Researcher: The target is a thioredoxin-like protein from Taibaiella, and the chosen site poses a mixed chemical problem. Aromatic side chains sit in loops beside acidic and basic residues, and stretches of loop backbone offer hydrogen bonds. A binder has to cover the greasy parts without leaving charges unpaired. The sequences come first.
Target: MTRRLAGTIYLLFILLLPFNTGAQVFTDPDKAFAAAAGNNRRVLLVFQGSDWCIPCIRLERQVLSSPRFLQFVQDSLVVLKADFPQRSKIDPALASRYDKLAASFNPEGAFPKILLLSAQQQNLATLAQTGLATEPFIAQIKALLRSYAAKM
Starting nanobody: QVQLVESGGGLVQPGGSLRLSCAASGFTISDVRMGWYRQAPGKQRELVARFFNEDNTEYADSVKGRFTISGDNAKNTVYLQMNSLKPEDTAVYYCNAMIIIYSGGSRRALYWGQGTQVTVSS

In silico complex, binder last:
């Protein structure tokens, strides 16, 4: 009777592999783009107004923080949330970096605004619909990722 | 129409003080996040101080303890008191308003003054 130790070792290696491909969701732009470049991933840039933008708050609660979306992100994307609160405090250095992102990618000041960028900050696409339920929202992103796969 | 008019800049020696003023019209400053930004020659514009009502202030690390942002709702005016000025504080200072617009969707509109020059030199 030969015990199959090789199968147990493979399962243990799979379980011990660092599942941390880096944080999947970032607020620091430098860390987000570095993680995207290091893992050959696109960046989903999300412009939010966390304490004034009703559709942003709804999107965050219903889609962006859902287990289903977070599972999708781990395998597919880096997410960068750029927040522009009216009342809440944010680090002034971080706010200045968000102002630079908004000048480049959201000069019209639309909220929410969601873009697919390259790791080198090239604008690949703007999401046409931001008020979708989780599965159609993911489907929209997957279609865009397929459209730009050859340019990675 | 939204207008922001800065004043109070000038030439001052190191260690000196200046008070910048930003007179606002077309909106009420207590309803809006107000800020001061600065741009030194060859540098990008950077946040100096932000203010939403008196209890909600933030400062860049480089100015903490030296600069104070405040508002006078009766005059619809925001101030930046700048003490212990250093040559590194030399810049054009801009007043900023972040106004939330809900008509036609949720939008953030930024308004800027023309700027006032502050020069700290011996």
């Amino acid at each position: 009777m030969t015990r199959r130790l090789a199968g147990t070792i493979y399962l243990l290696f799979i379980l011990l592999l660092p599942f941390n491909t880096g944080a999947q969701v970032f607020t620091d732009p430098d860390k987000a783009f570095a993680a995207a470049a290091g893992n050959n991933r696109r960046v989903l840039l999300v412009f939010q107004g966390s304490d004034w933008c009703i559709p942003c708050i709804r999107l965050e609660r219903q889609v962006l923080s859902s287990p289903r979306f977070l599972q999708f992100v781990q395998d597919s994307l880096v997410v960068l949330k750029a927040d522009f609160p009216q009342r809440s405090k944010i680090d002034p250095a971080l706010a200045s970096r968000y102002d630079k992102l908004a000048a480049s990618f959201n000069p019209e000041g639309a909220f929410p605004k969601i873009l697919l960028l390259s790791a080198q900050q090239q604008n690949l696409a703007t999401l046409a619909q931001t008020g979708l339920a989780t599965e159609p929202f993911i489907a929209q992103i997957k279609a865009l990722l397929r459209s730009y796969a050859a340019k990675m | 129409q939204v207008q922001l008019v800065e004043s109070g800049g000038g030439l001052v020696q190191p260690g000196g003080s200046l008070r910048l003023s930003c007179a606002a019209s077309g909106f009420t400053i207590s309803d809006v996040r107000m800020g001061w930004y600065r741009q030194a020659p060859g540098k990008q514009r950077e946040l100096v101080a932000r203010f939403f009502n008196e209890d909600n202030t933030e400062y860049a690390d480089s100015v903490k303890g030296r600069f104070t942002i405040s508002g006078d709702n009766a005059k619809n005016t925001v101030y930046l008191q700048m003490n212990s000025l250093k040559p590194e504080d030399t810049a054009v200072y801009y007043c900023n308003a972040m106004i939330i617009i809900y008509s036609g969707g949720s939008r953030r509109a930024l308004y800027w003054g023309q700027g006032t020059q502050v020069t700290v030199s011996s």
How does the starting nanobody meet this surface?

Modeller: Both the structures and the outcomes discussed here are computed; nothing has been measured. Numbering simply runs along each chain. In the model, CDR1 and CDR2 work along the target's 86–90 loop: R33 hydrogen-bonds to its backbone, F52 packs on Q86 and R87, N56 bonds to the backbone of R87, and E58 reaches K89 and I90. CDR3 covers the aromatic part, with I100 on W52 and R108 across W52, F84 and F111. R108 also forms a salt bridge with D99. From the framework, Y37 bonds to D99, Q44 bonds to K100, and L47 packs on P92.

Researcher: Trial 1 is L110H, in CDR3. L110 has no steady contact with the target. What does histidine do there?

Modeller: It is computed to be strongly unfavorable, so L110 stays. The prediction gives no dependable placement for the variant, so no new contacts can be read. The old contacts don't explain the size of the drop either.

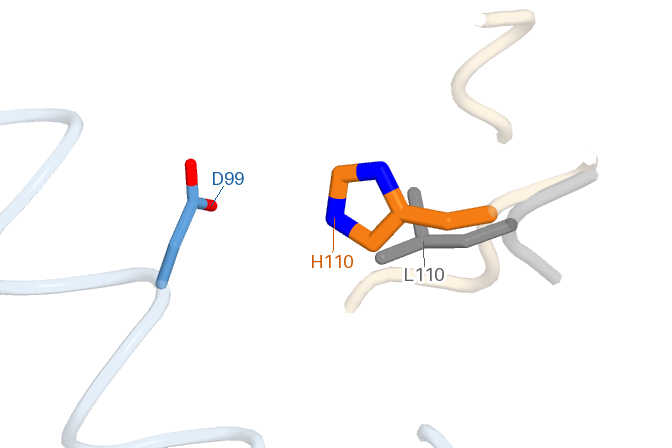
L110H laid onto the earlier design's pose, with the old side chain gray, the new one orange and the target's D99 blue. Here and below, any dashes link polar atoms that lie close in one sampled model; some don't hold up in repeat predictions, and the text doesn't count them.

Researcher: Trial 2 is N56Q, in CDR2. The N56 side chain hydrogen-bonds to the backbone of the target's R87. Glutamine has the same amide on a longer chain. Does the bond survive?

Modeller: No. The variant is predicted to bind more weakly, and N56 is kept. Q56 only grazes R87, and although Y37 now packs on D99, that doesn't make up the difference. The likely reason is length: the same chemical group no longer fits the same spot.

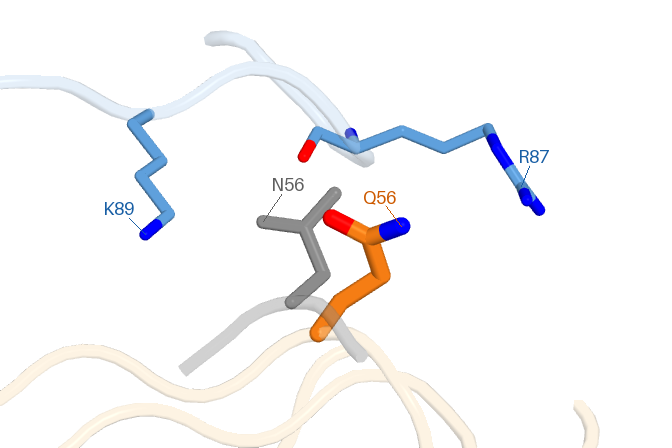
N56Q, with the target's R87 and K89.

Researcher: Trial 3 is F52D, also in CDR2. F52 packs on Q86 and R87. Aspartate would bring a negative charge close to the target's arginine. How does that balance out?

Modeller: Very badly, by the prediction: the replacement is computed to be strongly unfavorable, and F52 remains. The model finds no reliable pose. Presumably a small charged group can't replace the broad nonpolar surface of the ring, even with R87 nearby.

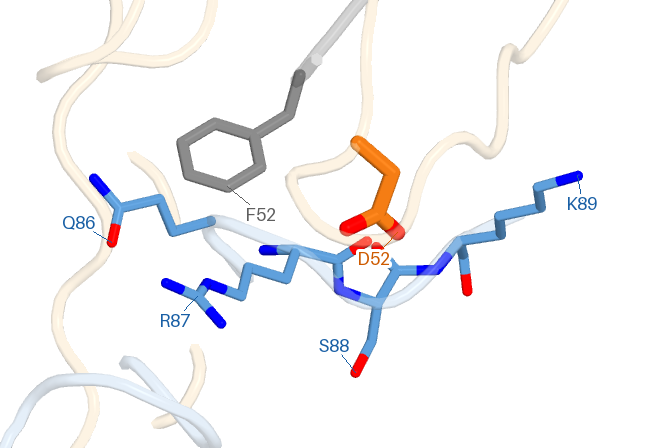
F52D laid onto the earlier design's pose, with the target's Q86, R87, S88 and K89.

Researcher: Trial 4 is Y102K, in CDR3. The Y102 side chain hydrogen-bonds to the backbone of W52. What happens with lysine?

Modeller: Binding is predicted to be much weaker, and the working design keeps Y102. The variant's position at the interface can't be trusted, so its contacts are unknown. One plausible cause is that lysine puts a flexible positive charge near W52 where there was an aromatic ring.

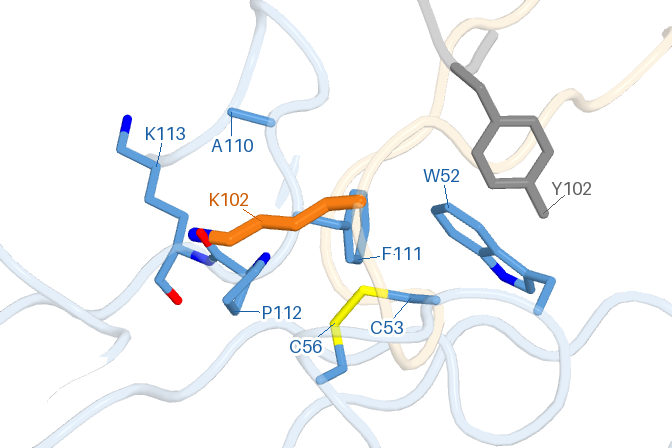
Y102K laid onto the earlier design's pose, with the target's W52, C53, C56, A110, F111, P112 and K113.

Researcher: Trial 5 is A109L, further along CDR3. A109 makes no steady contact. Does a larger nonpolar side chain matter here?

Modeller: Yes, it is computed to be favorable, so L109 is carried forward. L109 itself makes only slight contact with the target's E108. The clearer gains are nearby, where I100 now also packs on Q86 and Y102 packs on W52. The benefit may therefore be indirect, with leucine helping the loop to settle.

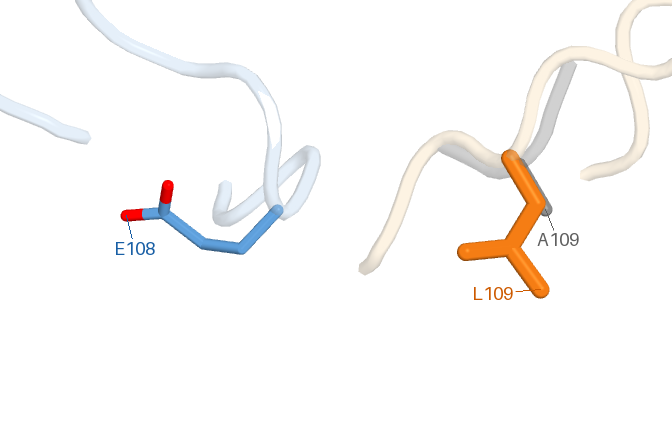
A109L, with the target's E108.

Researcher: Trial 6 joins three replacements, V32T/R108Q/L109Y. V32, in CDR1, lightly touches Q86. R108 packs on W52, F84 and F111, forms the salt bridge with D99, and shares a backbone hydrogen bond with G109. L109 grazes E108. What is the combined effect?

Modeller: The combination is predicted to bind far more weakly, and none of it is kept. No trustworthy pose emerges. Q108 is a reasonable suspect, since glutamine has neither a charge for D99 nor a nonpolar side chain for the aromatics, but this trial can't separate the three.

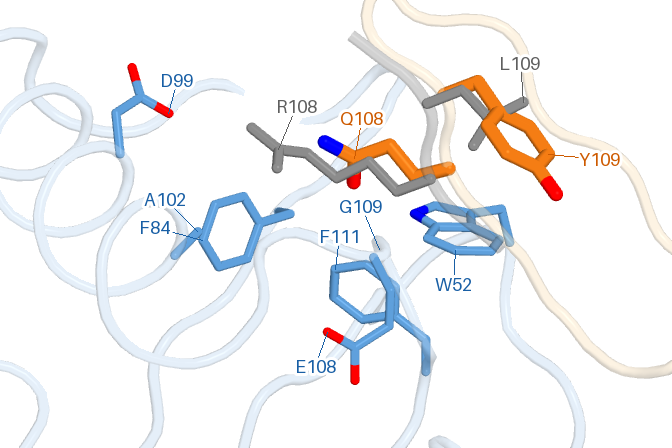
R108Q and L109Y, with the target's W52, F84, D99, A102, E108, G109 and F111.

Researcher: Trial 7 is S106P, in CDR3. S106 packs on F111 and shares a backbone-to-backbone hydrogen bond with it. Can proline take that place?

Modeller: Not in this setting. The replacement is computed to be strongly unfavorable, and S106 stays. The model doesn't place the variant with any confidence. Proline is rigid, so this version of the loop may be unable to adapt to it.

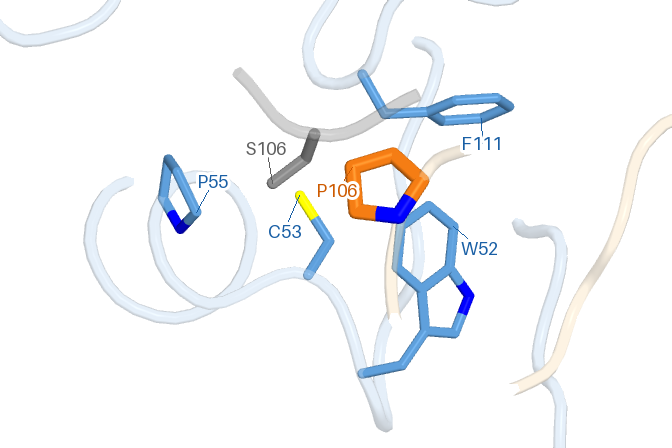
S106P, with the target's W52, C53, P55 and F111.

Researcher: Trial 8 is D31E/T57S/R107G. D31, in CDR1, bonds to Q86 through its own backbone. T57, in CDR2, brushes K89. The R107 side chain, in CDR3, hydrogen-bonds to the backbone of E108. What follows from changing all three?

Modeller: A large predicted loss of binding, so all three original residues remain. The new interface can't be read. Glycine has no side chain to replace R107's hydrogen bond, which may contribute, though D31E and T57S are not ruled out.

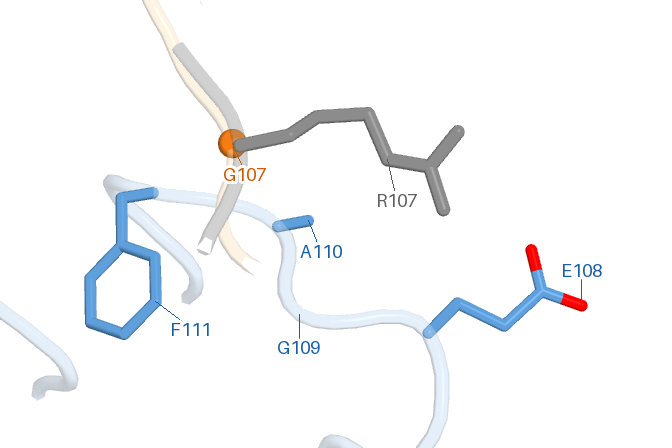
R107G, with the target's E108, G109, A110 and F111.

Researcher: Trial 9 is R50M/F52W/R108W. R50, in CDR2, lightly touches I90 and A95. F52 still packs on Q86 and R87, and R108 holds its place among W52, F84, F111, D99 and G109. Two tryptophans and a methionine make the surface much greasier. Does that help?

Modeller: It is computed to be strongly unfavorable, and the working design is unchanged. Again, there is no dependable pose. The bulk of the two tryptophans is a possible cause, but the trial can't assign blame to any one replacement.

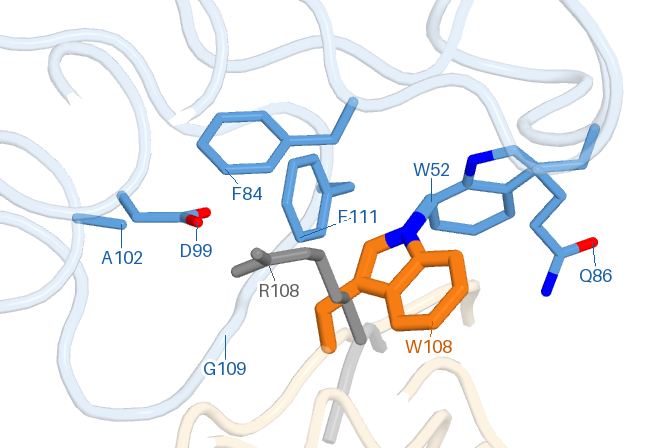
R108W, with the target's W52, F84, Q86, D99, A102, G109 and F111.

Researcher: Trial 10 is I100L, in CDR3. I100 packs on W52 and Q86. Leucine has the same size and the same greasy character, branched differently. Is the swap neutral?

Modeller: No, it is predicted to bind more weakly, and I100 is retained. L100 still packs on W52 and Q86. The losses are elsewhere: R33 gives up its hydrogen bond to the backbone of S88, and Y102 gives up its bond to the backbone of W52. The change in side-chain shape may shift the loop slightly.

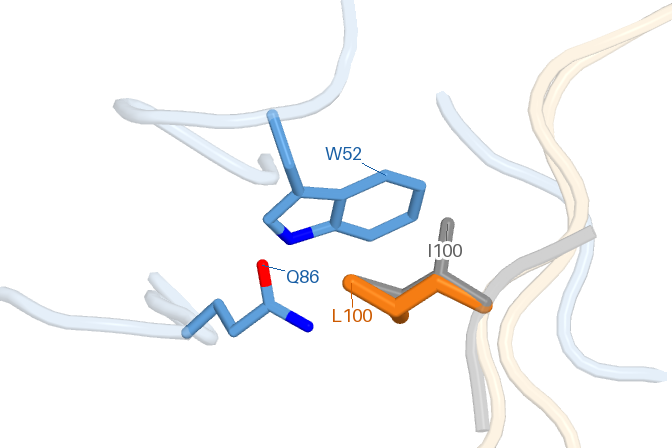
I100L, with the target's W52 and Q86.

Researcher: Trial 11 returns to position 108 with R108M alone. The arginine's packing on W52, F84 and F111, its salt bridge with D99 and its backbone bond with G109 are all at stake. What does methionine keep?

Modeller: Most of it, and the replacement is computed to be favorable, so M108 joins L109 in the working design. The packing on all three aromatics and the backbone bond with G109 persist, while the salt bridge is gone. R33 gains a bond to the backbone of P85, and Y37 and R45 gain contacts with S96. D31 loses its bond to Q86, and Y102 its bond to W52. A flexible nonpolar side chain probably suits the aromatic surroundings better than a charged one.

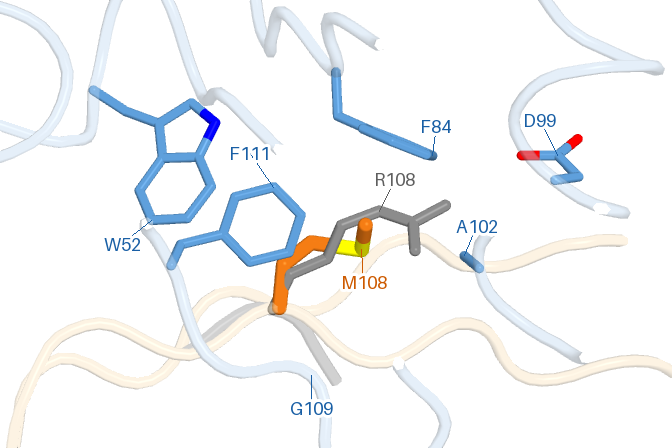
R108M, with the target's W52, F84, D99, A102, G109 and F111.

Researcher: Trial 12 is R50M alone, in CDR2. R50 makes only light contact with S88, I90 and A95. Does methionine improve on that?

Modeller: The prediction calls it neutral, neither tighter nor weaker, so R50 is kept. M50 does pack on I90, and D31, E58 and Y102 gain contacts. But R33 loses its bond to the backbone of Q86, and Y37 and R45 lose theirs with S96. The gains and losses seem to cancel.

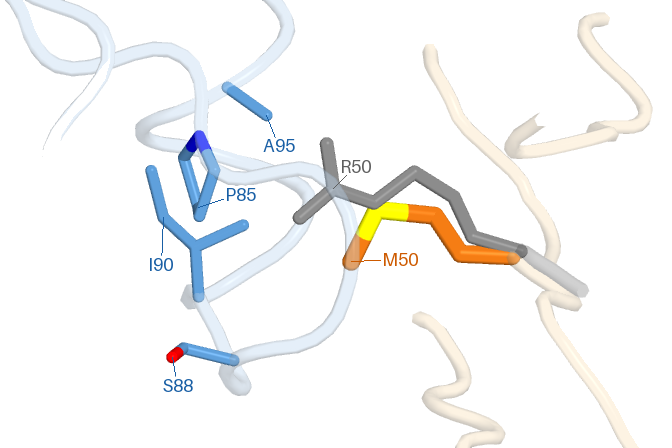
R50M, with the target's P85, S88, I90 and A95.

Researcher: Trial 13 is L109W, in CDR3. L109 lightly touches P107, E108 and G109. Would a large aromatic side chain hold this stretch better?

Modeller: It is computed to be unfavorable, and L109 stays. Yet W109 does hold E108 more firmly, packing on it and hydrogen-bonding to its backbone. The only listed loss is L47's packing on A95, so the contacts don't fully explain the result.

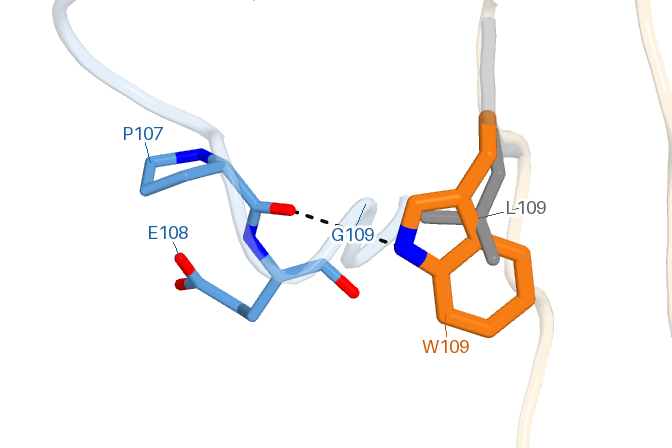
L109W, with the target's P107, E108 and G109.

Researcher: Trial 14 is F52L/N56D/L109H. F52 packs on Q86 and R87, N56 now packs on R87, and L109 lightly touches P107, E108 and G109. How does this set fare?

Modeller: It is predicted to bind more weakly, and none of the three is adopted. L52 keeps R87 but loses Q86, D56 only skims R87, and H109 touches much what L109 did. R50 gains a bond to the backbone of P85, while R33, Y37 and L47 each lose a contact. Leucine's smaller, non-aromatic surface may be part of the cause, but the set can't be untangled.

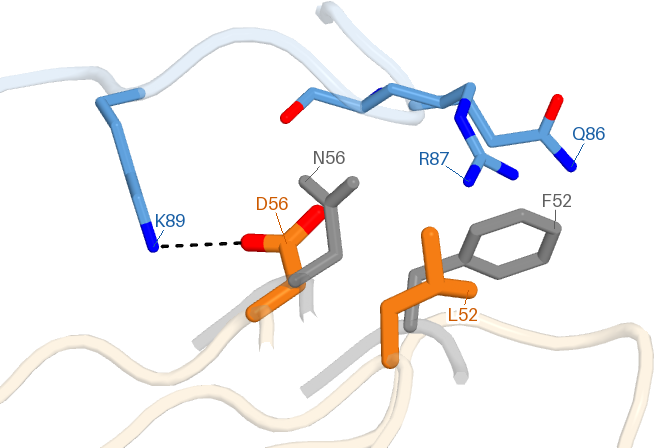
F52L and N56D, with the target's Q86, R87 and K89.

Researcher: Trial 15 is N53D/S106P/L110H. N53, in CDR2, has no steady contact. S106 packs on F111 and shares the backbone bond with it. L110 now packs on D99. What does the combination do?

Modeller: It is computed to be favorable, and all three replacements enter the working design. P106 packs on C53 and P55 and keeps the backbone bond with F111, while H110 hydrogen-bonds to D99. D53 still touches nothing steadily. Q44 packs on K100, D31 regains its bond to Q86, and R50 bonds to the backbone of P85, whereas R33, Y37 and R45 each lose a contact. S106P and L110H each failed alone in earlier versions of the design. Possibly H110 benefits because R108 no longer occupies D99, but no trial isolates that.

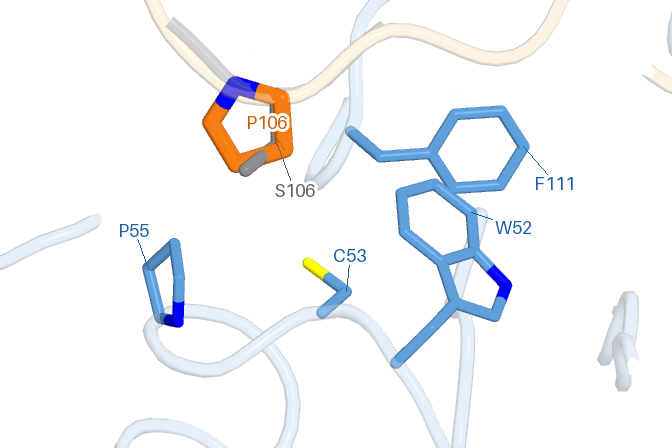
S106P, with the target's W52, C53, P55 and F111.

Researcher: Which design is the overall best, and how does it compare with the start?

Modeller: It is this last one, carrying N53D, S106P, R108M, A109L and L110H. It is predicted to bind much more tightly than the starting nanobody, and its modelled interface is confident.
Final nanobody: QVQLVESGGGLVQPGGSLRLSCAASGFTISDVRMGWYRQAPGKQRELVARFFDEDNTEYADSVKGRFTISGDNAKNTVYLQMNSLKPEDTAVYYCNAMIIIYSGGPRMLHYWGQGTQVTVSS

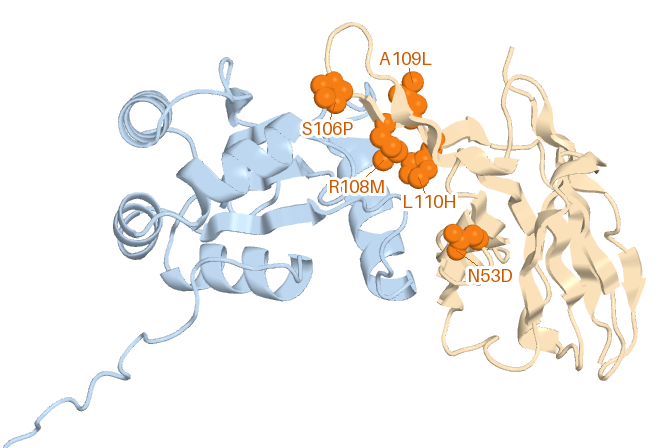
The whole final complex, with the target pale blue, the binder pale orange, and the side chains that differ from the start shown as orange spheres.

Researcher: What, then, does this target want from a binder?

Modeller: Along the 86–90 loop, the predictions favor an aromatic side chain at 52, to lie on Q86 and R87. Aspartate fails there alone, and leucine and tryptophan fail in company. Asparagine is favored at 56: the longer glutamine is worse alone, and aspartate does no better within a set. R33 bonds to the loop's backbone throughout the final model, but it was never varied. Position 50 appears tolerant.

Around W52, F84 and F111, they favor nonpolar side chains of the right shape: isoleucine rather than leucine at 100, and methionine rather than arginine at 108. Glutamine and tryptophan at 108 appear only in failed combinations, so the case against them is weaker. Lysine at 102 is best avoided.

At 109, leucine is favored over alanine and tryptophan; tyrosine and histidine were tried only in losing sets. R107 looks worth keeping for its bond to the backbone of E108, though glycine was never tested there alone.

For D99, a hydrogen-bonding partner seems enough, since the salt bridge can go. Y37 and H110 fill that role in the final model. Proline at 106 and histidine at 110 are favored only together, with D53, M108 and L109 also present. The same replacement can fail in one version of a loop and succeed in another, so a failed replacement may merit another trial once its neighbors have changed.